The surface of ribulose-phosphate 3-epimerase covered by this nanobody brings together the two ends of the enzyme's chain, along with neighbouring loops and parts of nearby helices and strands. All structures and effects described here come from computation, and none has been measured in an experiment.

The target sequence is: MPHILAPSLLSADFAELRTAVELIEEGLAGWHHLDVMDGVFVPNISFGLPVIKAIRKYAKKPFDVHLMIVRPDQYIGAFRDAGADHLTVHYEACPHLHRSIQAIKAAGMKAGVALNPHTPVAHLEDVLADIDVVCLMSVNPGFGGQAFIERTYAKITALKALREKTGSKALIEIDGGVGMNNAKQLVDAGADVLVAGNSVFGAKEPRRAMEELAGLG

The starting nanobody is: EVQLQASGGGFVQPGGSLRLSCAASGSTSNIYAIGWFRQAPGKEREFVSAIYTNPSGKSYYADSVKGRFTISRDNSKNTVYLQMNSLRAEDTATYYCAPYLYYAPRDRYDYWGQGTQVTVSS

Here is the predicted structure of the unmutated complex.
């Protein structure tokens, strides 16, 4: 199948979030990517439950919610109620990751697990069959606009091999520094989902940028 | 799950025309667009065109085919068409239609299928 484009609202104008949501709804993008940061897991604070709930009514496409927060388990139900379709927690924030994955799925969401740049994909081996989306951070989480980390290609290769070994159906999602300069190479390497923030919302023509990023083959 | 079937390929001379068909069966609720792709021997698969399933019906084209190819949709037949005009030798490829999906399918189904061969030759 073609890869999925998930524009990141972190790079949108927060004063005009409805406009950003409607742009994604009308474009060749598949998902809204929503980055939630608590200022503890990462050195920045973004948005959370009230904002997500407020924009849910303008979107029919899935909300791909990425939690860069400590102790995410206590919020799983609340994110479902706010309108999350996918909930991604960080491996590094979940000492009981198997339980976290099962709780996300029990709440009726697709379960995602994100890995910081330093975390090997091998750490997911025994839970990979239970994961719907693996998010490989290709930047250090907490800020938009960072340069892509080239080691991500080796992690995609390792994750593809691990997915085959374990019989996993997990999608491979890449988040950070994605643009036209690397998107084709990422898709060819095996990325299933591309998260793009500034490459969409910072473009002169964001709708055209979405079409180009989604049309790579 | 949705299934897409590409057809309508064949042999054609340079400057000629073909129309490809992409017939949809099964549930289409997970689709936000349908795309045409092609792959020549020894080359990577490349994007050709896409059409949105939303009410806008907007279309997008790779630069290499813009002005020569037209994508369209017939909702009464659940079919997407690729009208290919002014065909060139470099258009020779296996053509695939594939869905742009909202969410991961439960099973890793091969949405590329067999494709349909287009050969542009004197």
């Amino acid at each position: 199948m073609p890869h999925i484009l998930a524009p990141s609202l972190l790079s949108a104008d927060f004063a005009e979030l409805r406009t950003a949501v409607e742009l994604i709804e009308e474009g060749l993008a598949g998902w809204h990517h929503l980055d939630v940061m608590d200022g503890v897991f990462v050195p920045n604070i973004s948005f959370g439950l009230p904002v997500i709930k407020a924009i849910r009514k303008y979107a029919k496409k899935p909300f791909d919610v990425h939690l860069m927060i400590v102790r995410p388990d206590q919020y799983i139900g609340a994110f479902r109620d706010a309108g999350a379709d996918h909930l991604t927690v960080h491996y590094e924030a979940c000492p009981h990751l198997h339980r976290s994955i099962q709780a996300i799925k029990a709440a009726g969401m697709k379960a995602g697990v994100a890995l910081n740049p330093h975390t090997p994909v091998a750490h997911l081996e025994d839970v990979l069959a239970d994961i719907d989306v693996v998010c490989l951070m290709s930047v250090n989480p907490g800020f938009g606009g960072q340069a892509f980390i080239e080691r991500t290609y080796a992690k995609i290769t390792a994750l593809k091999a691990l997915r085959e070994k374990t019989g996993s159906k997990a999608l491979i999602e890449i988040d950070g520094g994605v643009g036209m300069n690397n998107a084709k190479q990422l898709v060819d390497a095996g990325a299933d989902v591309l998260v793009a923030g500034n490459s969409v919302f910072g473009a002169k023509e964001p709708r055209r940028a979405m079409e180009e990023l989604a049309g790579l083959g | 799950e949705v299934q897409l079937q590409a057809s309508g390929g064949g042999f054609v001379q340079p400057g000629g025309s073909l129309r490809l068909s992409c017939a949809a069966s099964g549930s289409t609720s997970n689709i936000y667009a349908i795309g045409w792709f092609r792959q020549a021997p020894g080359k990577e698969r490349e994007f050709v065109s896409a059409i949105y399933t939303n009410p806008s019906g907007k279309s997008y084209y790779a630069d290499s085919v813009k002005g020569r190819f037209t994508i369209s949709r017939d909702n009464s037949k659940n079919t997407v068409y690729l009208q290919m005009n002014s065909l060139r030798a470099e258009d020779t490829a296996t053509y695939y239609c594939a869905p742009y999906l909202y969410y991961a399918p439960r099973d890793r189904y091969d949405y590329w299928g067999q494709g349909t061969q287009v050969t542009v030759s004197s």

Residues are numbered sequentially along each chain, without an antibody numbering scheme. Each step makes a mutation in the incumbent, the best design so far, and is judged against it.

What happens when A becomes L at position 33, in the binder's CDR1? The design ranks worse. The alanine only grazes target L28, whereas the leucine rests against it, and binder Y52 and K58 pick up contacts with target K61 and E26. However, binder Y32 and A50 both lose their hold on target L28, and Y52 leaves target G27. The larger side chain seems to win its contact at its neighbours' expense, and the starting design remains the incumbent.

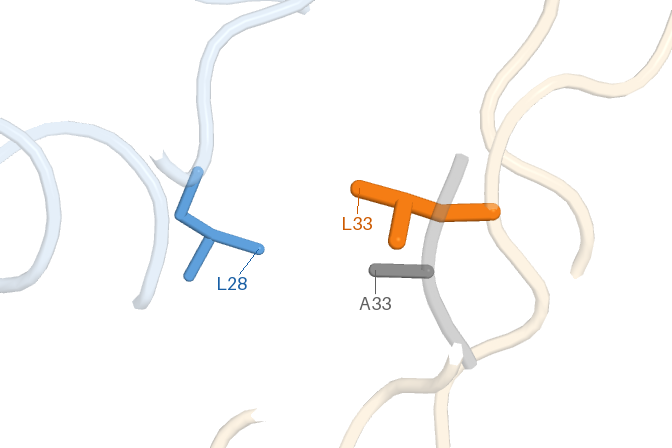
A to L at position 33 beside target L28, with the old side chain gray, the new one orange and the target blue, as in all the close-ups. Each close-up shows one of several predicted models, with close polar atoms joined by dashes; the text counts only contacts that most of the models share.

How does the design take Y to K at position 32, next door in CDR1? It ranks far worse, and the mutation is dropped. The tyrosine lies against target L28, A29 and G30 and hydrogen-bonds to the backbone of L28 and G30. With lysine, no reliable model of the complex emerges. A broad ring with a polar tip probably suits this uncharged loop in a way that a flexible, charged chain cannot.

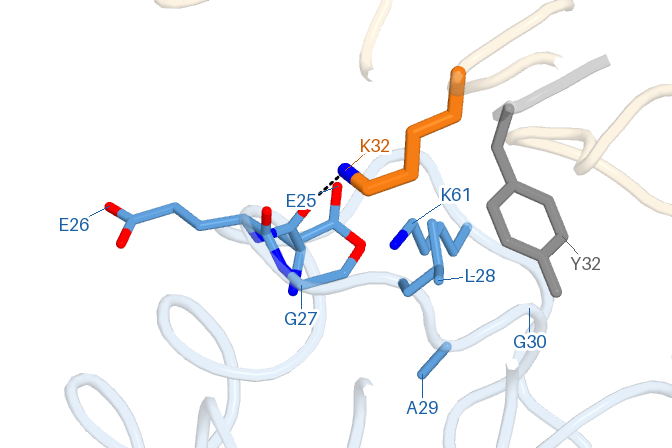
Y to K at position 32, with target residues E25 to G30 and K61.

What about A to S at position 50, in CDR2? This is predicted to diminish binding greatly, so the alanine stays. Its methyl group sits against target L28, while the serine variant cannot be placed on the target with confidence. Serine adds only a hydroxyl, but burying that group beside a leucine without a hydrogen-bond partner could be costly.

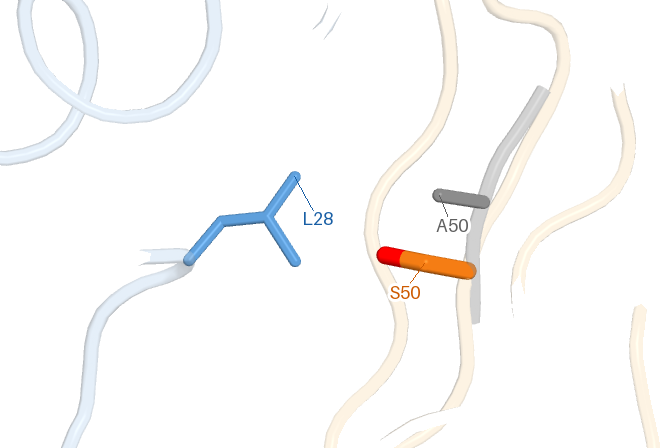
A to S at position 50, next to target L28.

Back in CDR1, how does A to I at position 33 fare? The variant ranks far worse and is set aside. In place of alanine's faint touch on target L28, there is no dependable binding arrangement to inspect. Isoleucine branches right beside the backbone, which may be even harder to accommodate here than leucine's more distant branch.

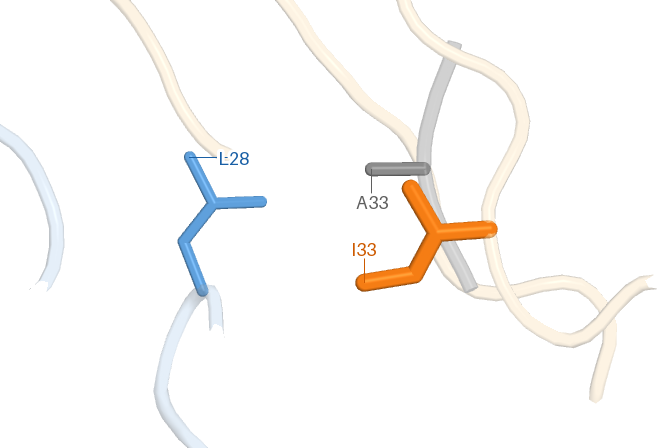
A to I at position 33, near target L28.

Moving to CDR3, what follows from L to D at position 101? Predicted binding is essentially unchanged, and the incumbent stands. The leucine leans on target M1, while the aspartate only brushes M1 and I4. Binder P99 gains a contact with M1, and binder Y32 loses its contact with target L28 and its hydrogen bond to G30. That a charged residue is tolerated suggests the leucine's own packing contributes little.

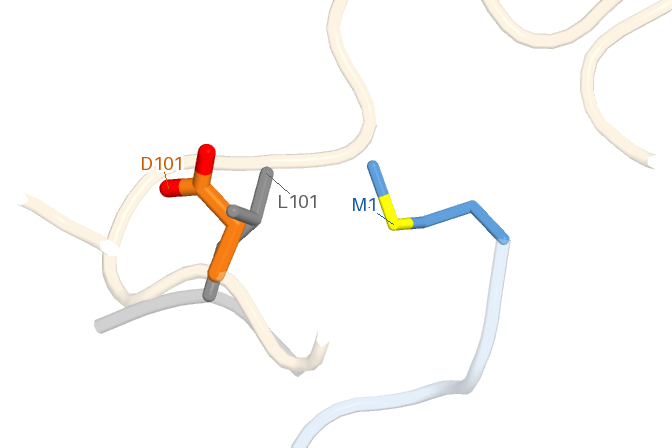
L to D at position 101, beside target M1.

Two residues earlier in CDR3, what is the effect of P to Y at position 99? A large reduction in affinity is expected, and the proline is retained. It lies at the very edge of contact with target M1 and P2, and the tyrosine variant yields no trustworthy complex. Proline restricts the backbone, so the mutation may loosen the base of the loop as well as add a ring that is difficult to fit.

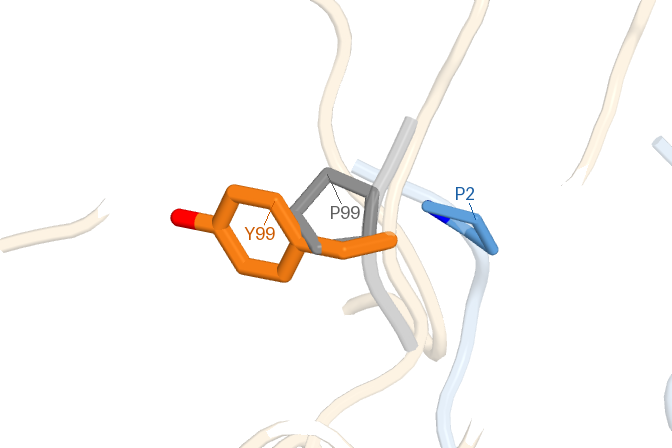
P to Y at position 99 near target P2, with the variant laid onto the earlier design's pose.

What does A to F at position 50 do in CDR2? It ranks far worse, leaving the incumbent in place. Alanine's contact with target L28 gives way to a complex too uncertain to interpret. Phenylalanine is nonpolar but much larger, so together with the serine result this points to a site that needs a side chain both small and nonpolar.

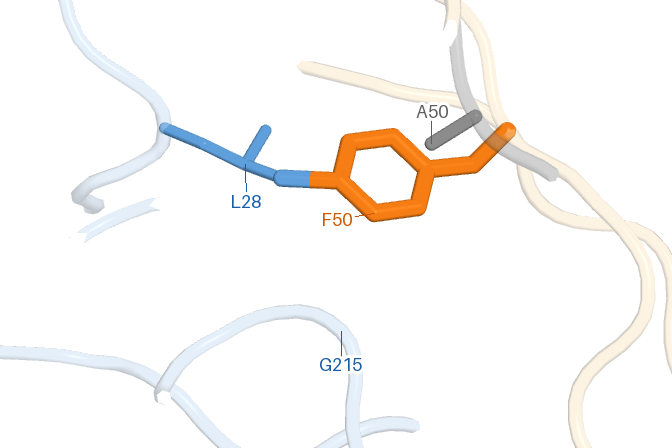
A to F at position 50, with target L28 and G215.

And L to V at position 101, in CDR3? This mutation is predicted to boost binding, and the variant becomes the incumbent. Valine keeps the contact that leucine makes with target M1, and the adjacent binder Y102 now also reaches target G30. The shorter side chain may let the loop settle more closely while still offering methionine a nonpolar surface, which aspartate, though also short, does not.

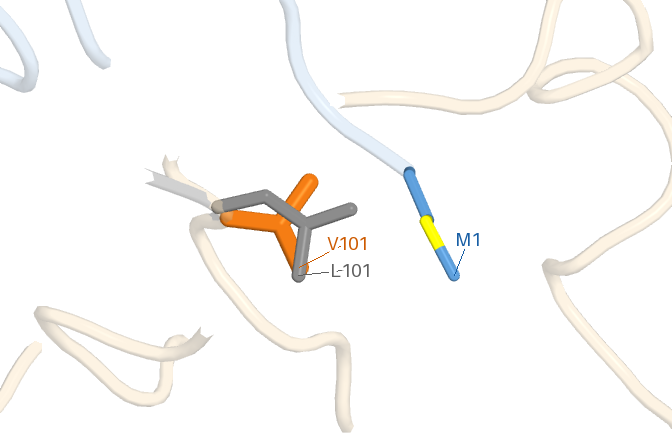
L to V at position 101, beside target M1.

At the far end of CDR3, what comes of Y to F at position 111? The two designs rank about level, so the tyrosine is kept. Either ring lies against target M1. Elsewhere, binder Y60 gains a contact with target G27 and binder Y103 loses one with target P62. The hydroxyl at position 111 appears to be dispensable.

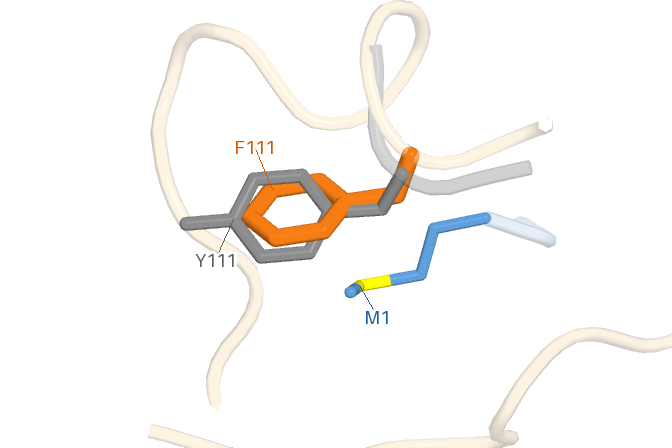
Y to F at position 111, beside target M1.

In CDR2, how does Y to K at position 52 turn out? The lysine is expected to enhance affinity, and it joins V101 in the incumbent. The tyrosine covers target E26, G27 and L28, with hydrogen bonds to the L28 backbone and to E211. Lysine instead lies along E26 and hydrogen-bonds to the backbone of E25 and E26, although this brings it near the like charge of target K61. The gain comes despite the loss of several contacts, perhaps because a less bulky polar side chain fits this end of the target's helix more comfortably.

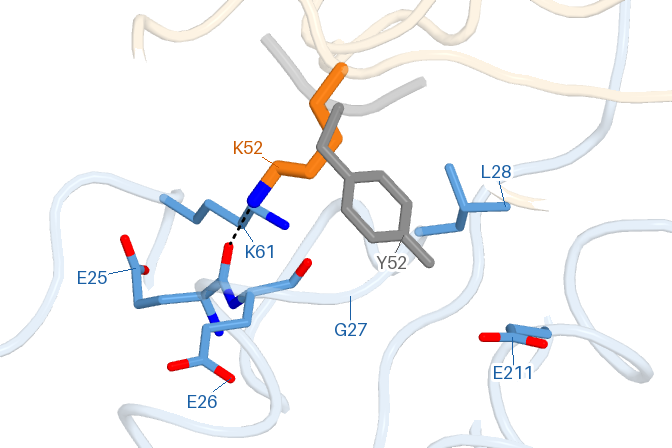
Y to K at position 52, with target E25 to L28, K61 and E211.

What changes with Y to R at position 109, in CDR3? The design ranks better and takes over as the incumbent. The tyrosine has no lasting contact with the target. The arginine forms a salt bridge with target D192, hydrogen-bonds to the backbone of K169 and A170, and rests on L171, though target R163 is close by with the same charge. The backbones of binder R109 and Y111 both form hydrogen bonds with the backbone of target M1, and binder K58 gains a salt bridge with target E26.

In exchange, binder R108 gives up its own salt bridge with D192, and both R108 and Y111 stop packing against M1. Since the bridge merely changes hands, the advantage plausibly lies in the added hydrogen bonds, helped by arginine's long reach and multiple donors.

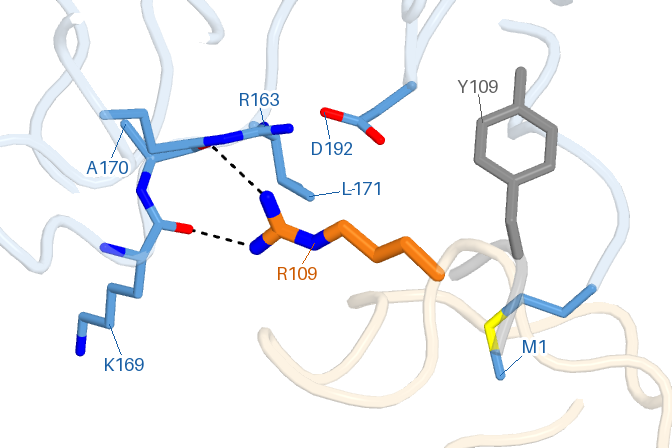
Y to R at position 109 with target M1, R163, K169 to L171 and D192, the old binder being laid onto the new pose.

With these mutations in place, what does A to V at position 33 bring to CDR1? Predicted binding is sharply diminished, and the incumbent holds. Alanine is still only just in reach of target L28, and the valine variant finds no convincing position on the target. All three larger residues tried here do worse, and the two that branch next to the backbone do worst, which suggests a tight space.

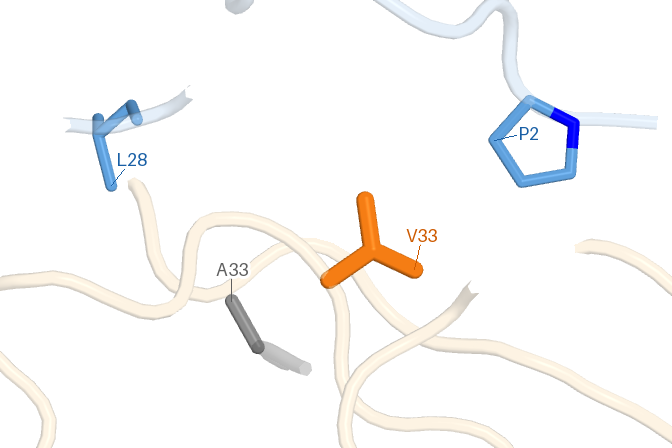
A to V at position 33, with target P2 and L28.

How does CDR3 respond to Y to Q at position 103? The mutation is expected to reduce affinity and is not carried forward. In the incumbent, the tyrosine sits against target W31, H86 and K110 and hydrogen-bonds to H86. Glutamine merely skims P62, H86 and K110. Binder Y60 and Y102 also lose contacts with target G27 and G30, and R109 loses its hydrogen bond to target K169. An amide can form hydrogen bonds, but it apparently cannot replace the ring's broad surface.

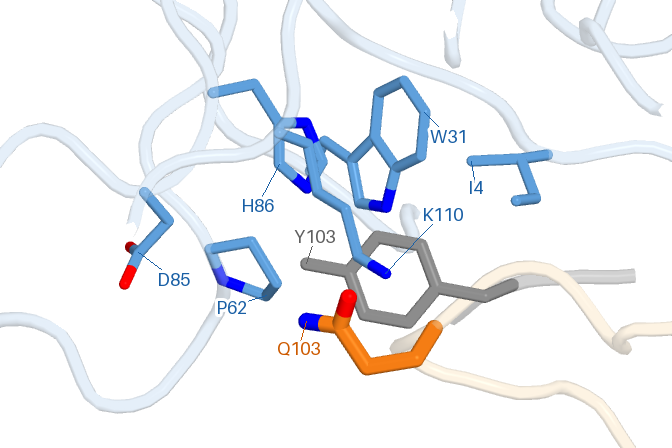
Y to Q at position 103, with target residues including W31, P62, H86 and K110.

Returning to CDR2, what about K to H at position 52? The ranking hardly moves, and lysine remains. Histidine trades lysine's contacts with target E25 and E26 for a hydrogen bond to target K61, while binder Y32 loses its hydrogen bond to the backbone of target L28. Neither a full positive charge nor lysine's particular bonds seem essential, then. What the two residues share is that they are polar and less bulky than tyrosine.

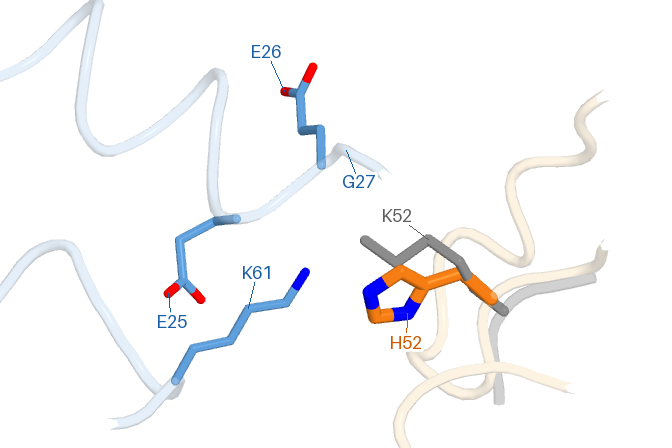
K to H at position 52, with target E25, E26, G27 and K61.

What is the result of Y to S at position 102, in CDR3? The variant ranks far worse and is discarded. The tyrosine spans target G30, K61 and P62, and its backbone hydrogen-bonds to target W31. Serine preserves that bond and the P62 contact but reaches neither G30 nor K61. Binder Y103 also loses its packing on W31 and its bond to H86, and R109 loses its bond to target A170. The ring probably both covers the target and steadies the loop around it.

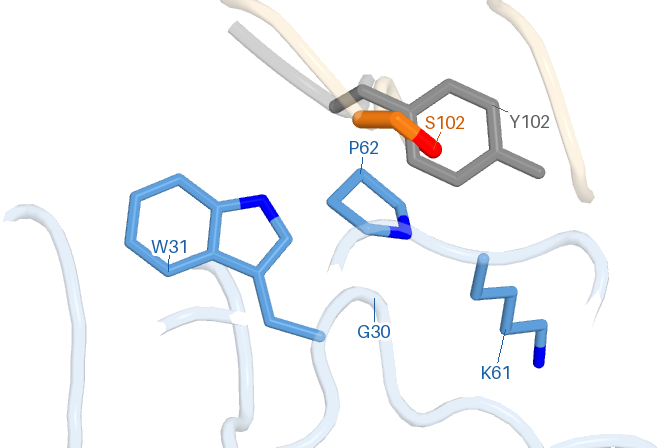
Y to S at position 102, with target G30, W31, K61 and P62.

And Y to S at position 111, where CDR3 ends? Affinity is expected to be greatly reduced, so the tyrosine stays. In the incumbent its contact is a backbone hydrogen bond with target M1, whereas serine keeps no stable contact. Binder P99 and R109 lose their links to M1 as well. Serine has the same backbone atoms, so the effect is presumably indirect. Given that phenylalanine is tolerated at an earlier step, a ring here may hold the loop in the shape that receives M1.

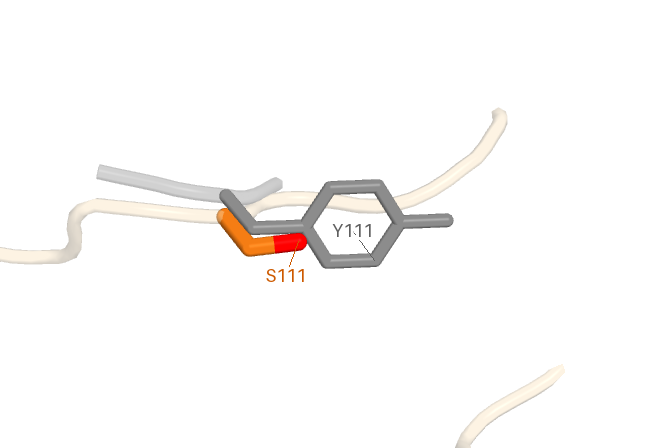
Y to S at position 111, with the old binder laid onto the new pose and no target residue close enough to be drawn.

The best design overall carries L to V at position 101, Y to K at position 52 and Y to R at position 109. It ranks far better than the starting nanobody, and its interface is predicted with confidence.

Its sequence is: EVQLQASGGGFVQPGGSLRLSCAASGSTSNIYAIGWFRQAPGKEREFVSAIKTNPSGKSYYADSVKGRFTISRDNSKNTVYLQMNSLRAEDTATYYCAPYVYYAPRDRRDYWGQGTQVTVSS

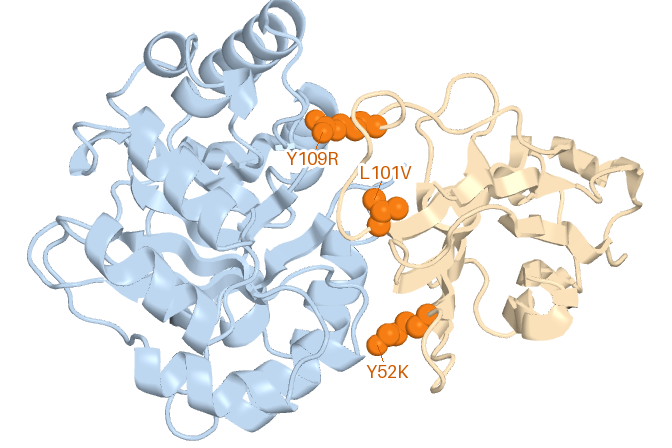
The whole final complex, with the target pale blue, the binder pale orange and the side chains that differ from the start shown as orange spheres.

The predictions favor a binder that wraps the target's N-terminus with CDR3. Target M1 is met by binder P99, the compact nonpolar V101 and the backbones of R109 and Y111, with a ring preferred at position 111. Arginine at position 109 also ties in target D192 and the stretch from K169 to L171. Binder F37, F47, Y100 and W112 cover target P2 and the C-terminal residues in the model, though no step tests them.

Around the target's segment from E25 to W31 and the surface beside it, the predictions favor tyrosines at binder positions 32, 102 and 103, alanines at 33 and 50 near target L28, and lysine or histidine at 52. They argue against enlarging position 33, adding either bulk or a hydroxyl at 50, putting tyrosine in place of P99, and exchanging the rings at 32, 102, 103 or 111 for slimmer polar side chains.